# Reading a minibinder interface on a ferritin-like diiron protein

The target, a bacterial ferritin-like diiron domain-containing protein: MIELLNTALATEYVCTLRYYRHYFMAKGMLADAVKGEFLEHAQQEQAHAHRLAERIVQLGGEPDLNPDTLTKRSHAEYKEGSDLRDMVKENLIAERIAIDSYREMIDFIGDKDTTTKRILEDILAQEEEHADEFADLLEGWIGE

The starting design, a 64-residue minibinder: MTEVERQKLRARKAAARVAQDFKNGKYRTMREAKRKSRALVPGEFSVVFMIELRKNLKAIVRAR

This is the structural model for those sequences.
């Protein structure tokens, strides 16, 4: 349990940092429209990380916040993105990885810990909304 | 105002009109509103339209 939650915690922090990078580096004609989404998602990912860390402590574990191993513990990658559209694409890939990971964790927990399951379900719903949004953006986006 | 800024404004206005239609019952769901309005703003400015539409639709649902 604690090990799975720490992997999710690492994933959320990598995603938080990726979204902040994309927010600060967003450039081009559409940047002012898109960068707000990156900031909002960064803040949501950080809130997910905080909720997971609090749950780890409640379960008698220790949140693993060592930055030296962060990217090795994470399921999702830190990607700088080459342009605005590439940033959205990389974020969608990372969201889908996170979605698959949360689904597997929820299935593993089953009925053993309903409080943790509920937390993961709430996070999963938000990750699914992120993926839906970015898929919608890419559908009509020809490149810029 | 530049042409780019004009096109962004047009996209945001189109999103506001679709959101008002949703609020008035033209569309049953946010998904339907997005699907049936997607072609209103083609090309790269569809990004501006879709972001604004999503924000407007969510605000309507949250207010219920």
């Amino acid at each position: 349990m604690i090990e799975l939650l720490n992997t999710a915690l690492a994933t959320e922090y990598v995603c938080t940092l990726r979204y902040y990078r994309h927010y600060f580096m967003a450039k081009g004609m559409l940047a002012d429209a898109v960068k707000g989404e990156f900031l909002e998602h960064a803040q949501q990912e950080q809130a997910h990380a905080h909720r997971l860390a609090e749950r780890i402590v409640q379960l008698g574990g220790e949140p693993d916040l060592n930055p030296d191993t962060l990217t090795k513990r994470s399921h999702a990658e830190y990607k700088e993105g080459s342009d605005l559209r590439d940033m959205v694409k990389e974020n969608l890939i990372a969201e889908r990885i996170a979605i698959d990971s949360y689904r597997e964790m929820i299935d593993f927990i089953g009925d053993k810990d309903t409080t943790t399951k509920r937390i993961l379900e709430d996070i999963l719903a938000q990750e699914e909304e992120h993926a839906d949004e970015f898929a919608d953006l890419l559908e009509g986006w020809i490149g810029e | 105002m530049t042409e780019v800024e004009r096109q962004k404004l047009r996209a945001r206005k189109a999103a506001a009109r679709v959101a008002q239609d949703f609020k008035n019952g033209k569309y049953r769901t946010m998904r339907e509103a997005k699907r049936k309005s997607r072609a209103l703003v083609p090309g790269e400015f569809s990004v501006v339209f879709m972001i604004e539409l999503r924000k407007n639709l969510k605000a309507i649902v949250r207010a219920r």

The site joins two helical stretches of the target with their neighbouring loops. It offers nonpolar side chains, including M29, L30, A33, V34, L137 and W141, and many acidic ones, including D32, E37, E129, D132, E133, D136 and E139. The binder's first helix lies by the M29 loop, its second faces D132, D136 and E139, and its third runs across the nonpolar patch to E129.

All structures and binding outcomes here are computed predictions, not measurements. Each step makes one change to the binder and compares it with the reference, the best design so far, which is initially the starting design.

## 1. E44P

Is the E44P variant predicted to bind the target more weakly than the reference, or more strongly?

Result: Probably neither; the two are predicted to be roughly equal.

The binder's E44, in helix 3, rests against the target's M29 and lies near a like charge, the target's E144. Proline keeps the M29 contact and removes that charge, to no clear advantage. The reference keeps E44.

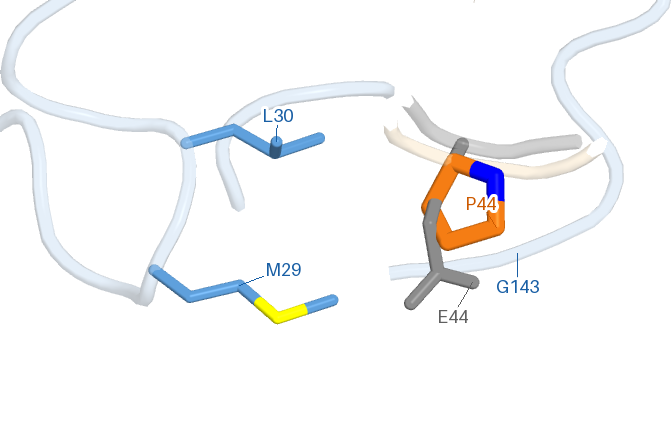
E44P near the target's M29, L30 and G143, with the old side chain gray, the new one orange and target residues blue. In every panel, a dashed line is a polar contact in that particular model; only those that persist from model to model count as bonds in the text.

## 2. V47F

Does V47F favour binding or disfavour it?

Result: It strongly disfavours it, according to the prediction.

V47, in the binder's third helix, nestles against the target's L30 and W141. With phenylalanine, the complex can no longer be modelled reliably. The ring is probably too large for the space that valine fills, and the change is dropped.

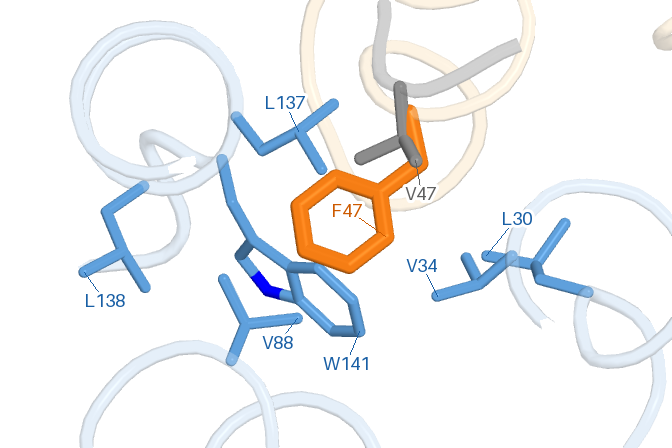
V47F with the target's L30, V34, L137 and W141.

## 3. M50R

Is there any binding benefit from M50R?

Result: None. It is predicted to be a serious liability.

The binder's M50, also in helix 3, lies against the target's D136. Arginine keeps that contact and hydrogen-bonds to the backbone of D136 and E139, but the binder's K34 loses its salt bridge to D136. One possible reading is that another positive charge crowds a spot already served by the binder's K34 and R38. M50 stays.

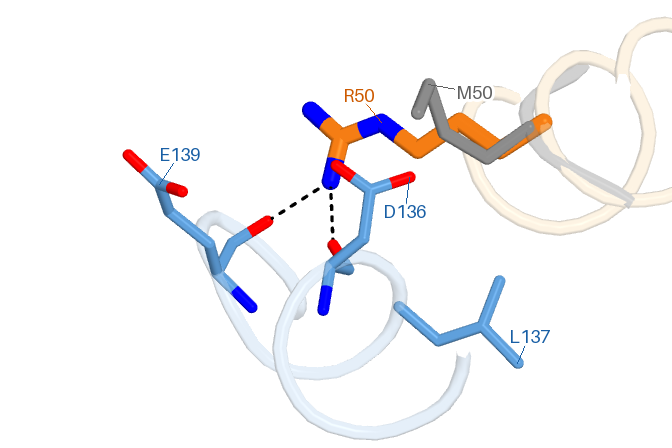
M50R beside the target's D136, L137 and E139.

## 4. V47T

Could V47T cost the binder some of its grip on the target?

Result: Yes, the predicted grip loosens greatly.

Threonine has nearly the shape of valine, with a hydroxyl replacing one methyl group. It still meets the target's W141 but loses L30, and the binder's R54 loses its salt bridge to the target's E129. Together with step 2, this suggests that position 47 needs a side chain both compact and nonpolar. Valine is retained.

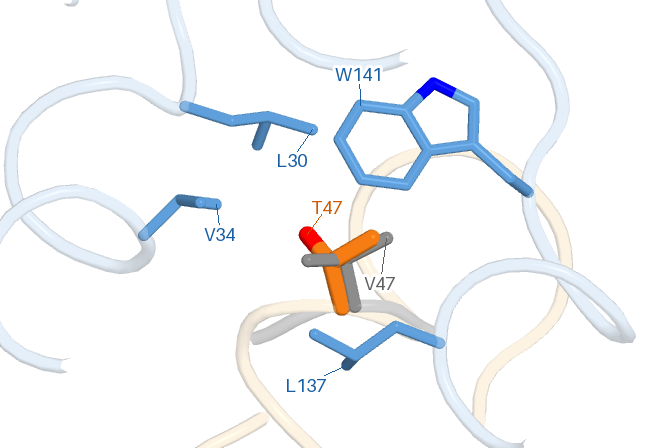
V47T with the target's L30, V34, L137 and W141.

## 5. V48F

After V48F, how well is this binder expected to bind?

Result: Probably far less well than before.

The binder's V48, in helix 3, only grazes the target's L30 and A33. Phenylalanine leaves no dependable model of the complex, so it is discarded. A light contact need not mean spare room: the ring may hold the two surfaces apart.

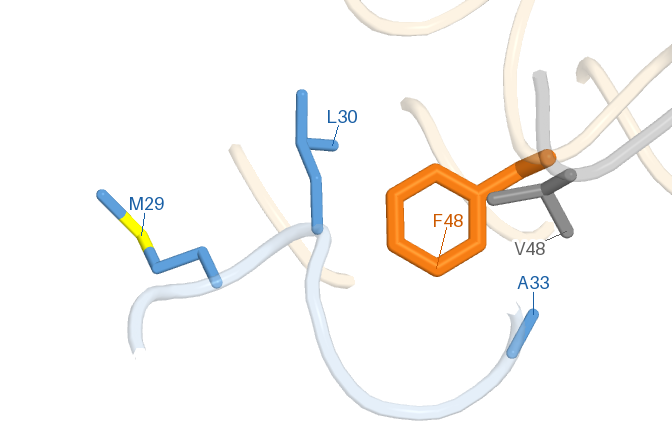
V48F near the target's M29, L30 and A33.

## 6. R38V

Would the R38V variant be expected to hold the target more loosely than the reference, or more tightly?

Result: More loosely, most likely.

From helix 2, the binder's R38 forms salt bridges with the target's D136 and E139, lies along E139 and hydrogen-bonds to the D136 backbone. Short, uncharged valine makes no lasting contact. Elsewhere, the binder's S46 settles against the target's G140, while its K55 loses a salt bridge to the target's E37. Reach and charge both appear useful here, and R38 stays.

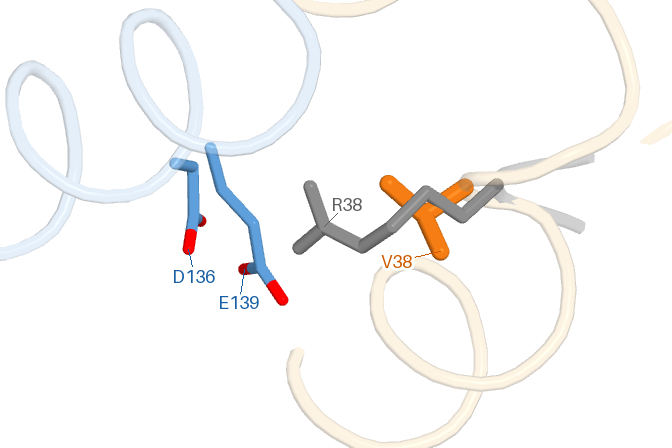
R38V opposite the target's D136 and E139.

## 7. I51A

Does I51A help binding or hinder it?

Result: It is predicted to hinder it severely.

I51 sits midway along the binder's third helix, fitted against the target's A33, V34, E37 and L137. Alanine only brushes three of these and misses V34. The binder's R54 and K55 lose salt bridges to E129 and E37, while its V48 gains contact with A33 and its K58 pairs with E40. These gains apparently cannot replace the lost nonpolar bulk, so isoleucine remains.

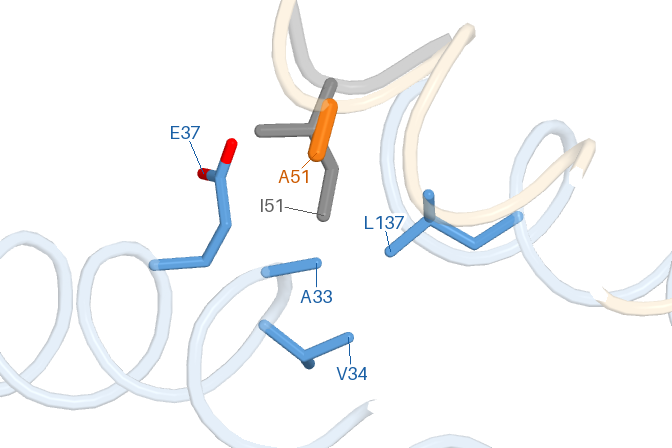
I51A among the target's A33, V34, E37 and L137.

## 8. K8Y

Does K8Y bring any binding benefit?

Result: No benefit and no harm are predicted.

In helix 1, the binder's K8 hydrogen-bonds to the backbone of the target's M29 and forms a salt bridge with D32. Tyrosine keeps the hydrogen bond and trades the bridge for close contact with M29, D32 and A33. The binder's R54 also lets go of the target's E129. The ring's broader surface seems to offset the lost charge, but the reference keeps K8.

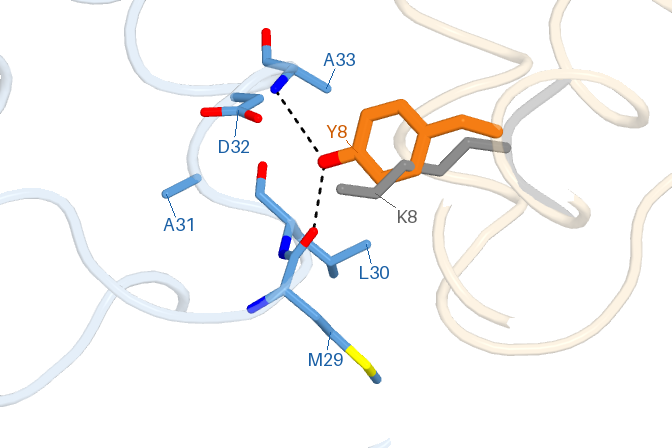
K8Y beside the target's M29, D32 and A33.

## 9. K34M

Could K34M weaken the binder's hold on the target?

Result: No, the modelled hold stays about as before.

The binder's K34, in helix 2, forms salt bridges with the target's D132 and D136. Methionine only skims D136, but the binder's R54 turns from E129 and E133 to pair with both aspartates. The binder's I51 also loses contact with A33. Compensation by R54 may explain why removing the charge costs so little. The reference is unchanged.

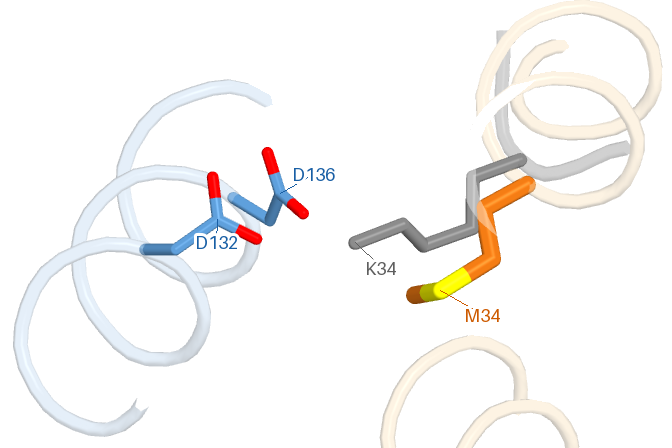
K34M facing the target's D132 and D136.

## 10. V4M

How well is the binder predicted to bind once it carries V4M?

Result: Probably less well than before.

V4, near the start of the binder's first helix, touches the target's M29, and methionine does the same. The contacts do not explain the decline. Valine is kept.

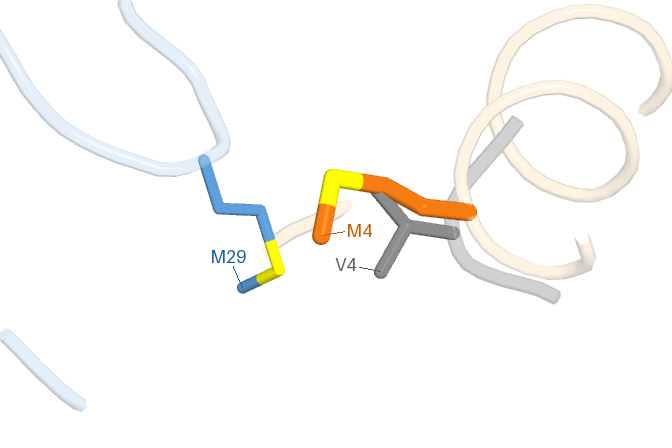
V4M next to the target's M29.

## 11. K8E

Is the K8E variant predicted to bind more weakly than the reference, or more strongly?

Result: Much more weakly, most likely.

Glutamate loses both of lysine's links, to the target's M29 backbone and to D32, and makes only slight contact with M29. The binder's R54 loses E129, though that also happens in step 8 without a net cost. Since neutral tyrosine is tolerated, the likely trouble is a negative charge near D32 with nothing to replace the lost contacts. K8 stays.

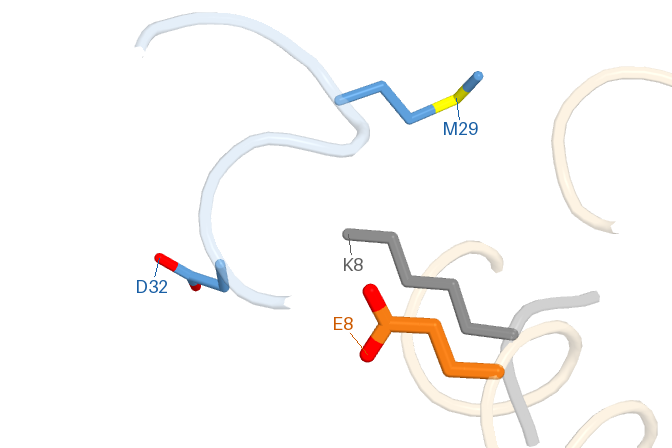
K8E near the target's M29 and D32.

## 12. K34D

Does K34D favour binding or work against it?

Result: It works heavily against it in the prediction.

Aspartate gives up lysine's salt bridges and sets a negative charge beside the target's D136. Nearby contacts shuffle: the binder's R54 exchanges E129 for D136, its R38 leans on D136 instead of E139, and its M50 gains L137 as its I51 loses A33. Because neutral methionine is tolerated, repulsion is the likelier cause than the missing bridges alone. The change is dropped.

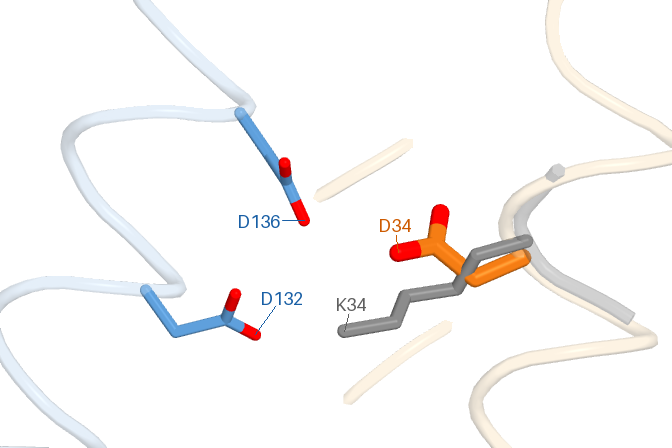
K34D facing the target's D132 and D136.

## 13. K34R

Is there any binding benefit from K34R?

Result: Yes, a predicted benefit.

Arginine keeps lysine's salt bridges to the target's D132 and D136. The binder's R54 now pairs with both aspartates too, giving up its bridge to E133. Arginine's broad guanidinium group may span the two carboxylates better than lysine's single amine, although the shift of R54 could also contribute. K34R is carried forward in the new reference.

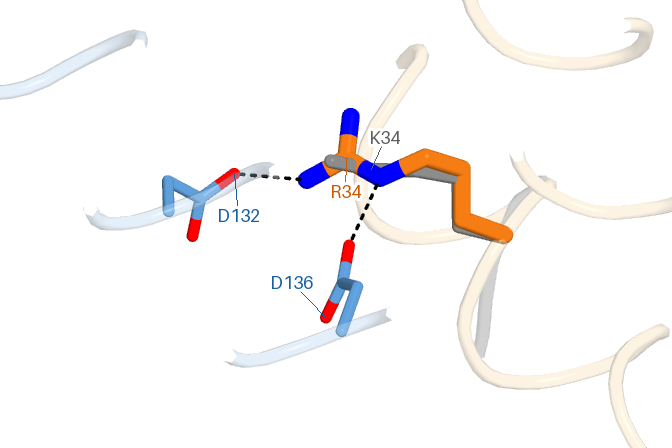
K34R facing the target's D132 and D136.

## 14. I51G

Could I51G cost the binder some of its grip?

Result: Yes, the grip is expected to loosen drastically.

In the current reference, the binder's I51 presses against the target's V34, E37 and L137. Glycine has no side chain to offer, and no trustworthy bound arrangement emerges. As with alanine, an unfilled space is the probable cause, and glycine may also destabilise the helix. I51 remains.

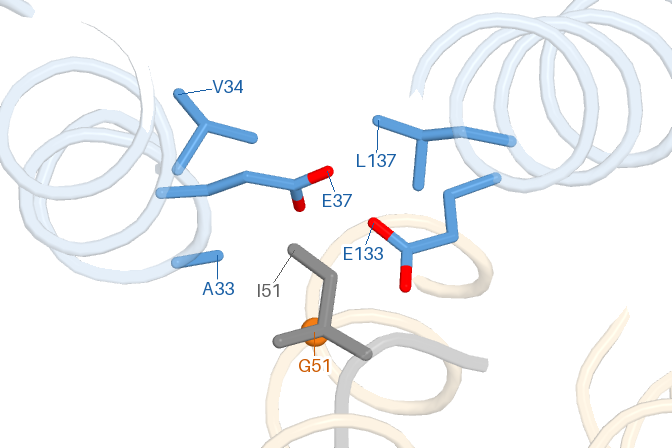
I51G with the target's A33, V34, E37 and L137.

## 15. E44D

After E44D, how well is this binder expected to bind?

Result: Probably better than before.

The binder's E44 contacts only the target's M29 in the reference. Aspartate, one carbon shorter, engages the other loop instead, resting against W141 and I142 and hydrogen-bonding to the backbone of I142 and G143. The charge is the same, so the gain seems to come from geometry that suits the loop's backbone amides. The reference becomes K34R/E44D.

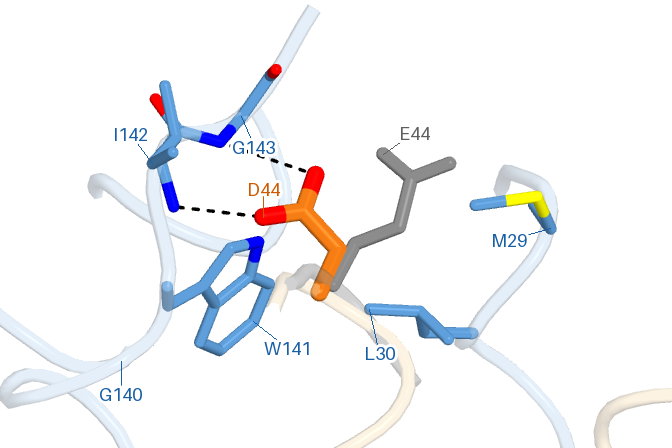
E44D with the target's M29, W141, I142 and G143.

## 16. M50L

Would the M50L variant be expected to bind less tightly than the reference, or more tightly?

Result: Probably neither; the predictions come out roughly equal.

Leucine preserves methionine's contact with the target's D136 and adds one with L137. Set beside step 3, this suggests that position 50 accepts a medium nonpolar side chain more readily than a long, charged one. With no clear gain, the reference keeps M50.

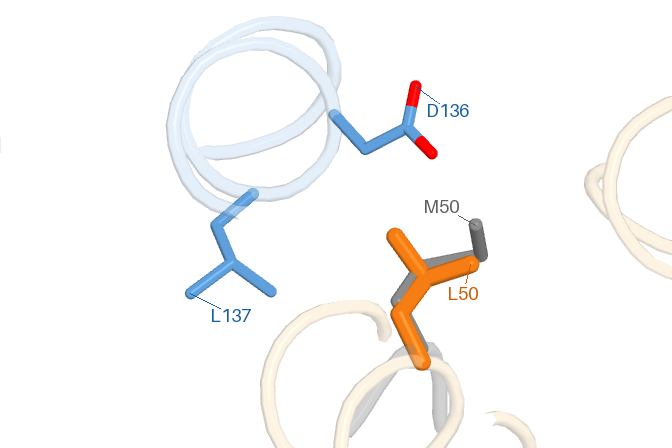
M50L beside the target's D136 and L137.

## 17. R54M

Does R54M favour binding or disfavour it?

Result: It is predicted to disfavour it sharply.

From helix 3, the binder's R54 forms salt bridges with the target's E129, D132 and D136 and lies against E133. Methionine keeps only the E133 contact. On the binder, R34 also loses D132, R38 loses its hydrogen bond to the D136 backbone, K58 switches from E129 to E133, and R35 picks up D136. R54 appears to organise this charged network, and it stays.

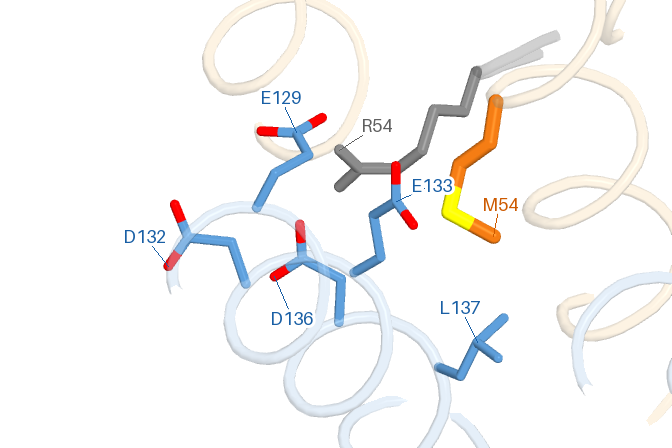
R54M among the target's E129, D132, E133 and D136.

## 18. D44A

Does binding gain anything from D44A?

Result: Nothing. It is a predicted liability.

Alanine cannot make aspartate's hydrogen bonds to the target's I142 and G143. It also loses the contact with W141 and only grazes M29 and L30. This supports the inference that attachment to the loop gives the binder's D44 its advantage, and D44 is retained.

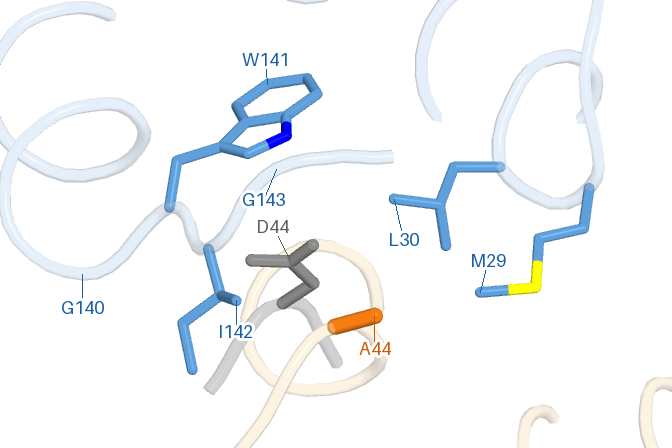
D44A with the target's M29, L30, I142 and G143.

## 19. F45M

Could F45M loosen the binder's grip on the target?

Result: No, the predicted grip stays much as before.

The binder's F45, in helix 3, covers the target's M29 and L30, and methionine reaches both. Nonpolar surface seems to matter more here than an aromatic ring. The reference keeps F45.

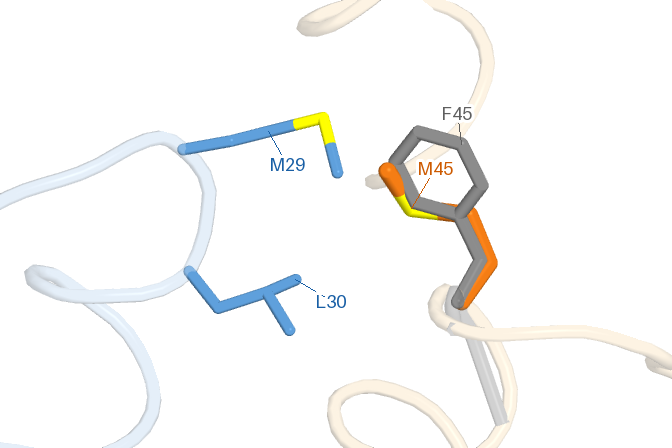
F45M against the target's M29 and L30.

## What this target wants from a binder

The best design overall is K34R/E44D: MTEVERQKLRARKAAARVAQDFKNGKYRTMREARRKSRALVPGDFSVVFMIELRKNLKAIVRAR

It is predicted to bind better than the starting design, with a confidently modelled interface.

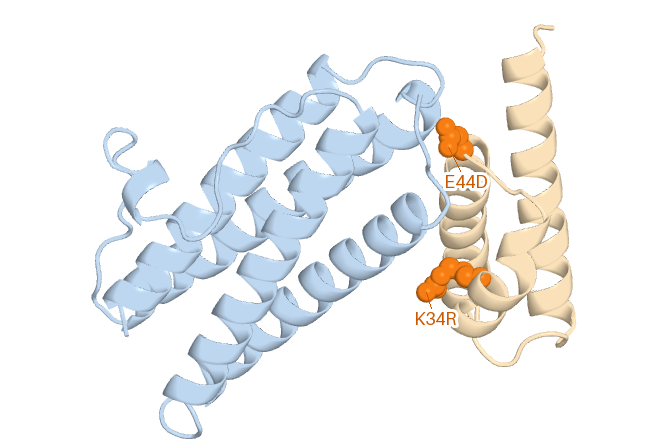
The whole final complex, with the target pale blue, the binder pale orange and the side chains that differ from the start shown as orange spheres.

The predictions favour a closely fitted nonpolar centre on the binder's third helix. Position 47 suits compact valine against the target's L30 and W141, and position 51 needs bulk like isoleucine's against A33, V34, E37 and L137. There is more latitude at 45, which takes phenylalanine or methionine, and at 50, which takes methionine or leucine.

Beside that centre, the predictions favour arginines at binder positions 34, 38 and 54, facing the target's E129, D132, D136 and E139. At the loops, they favour aspartate at 44 to meet the backbone of I142 and G143, lysine or tyrosine at 8 beside M29 and D32, and valine over methionine at 4.

The changes to avoid, by these predictions, are large rings at 47 or 48, a polar side chain at 47, a small one at 51, arginine at 50, negative charge at 8 or 34, and replacement of the arginine at 38 or 54 with a nonpolar residue.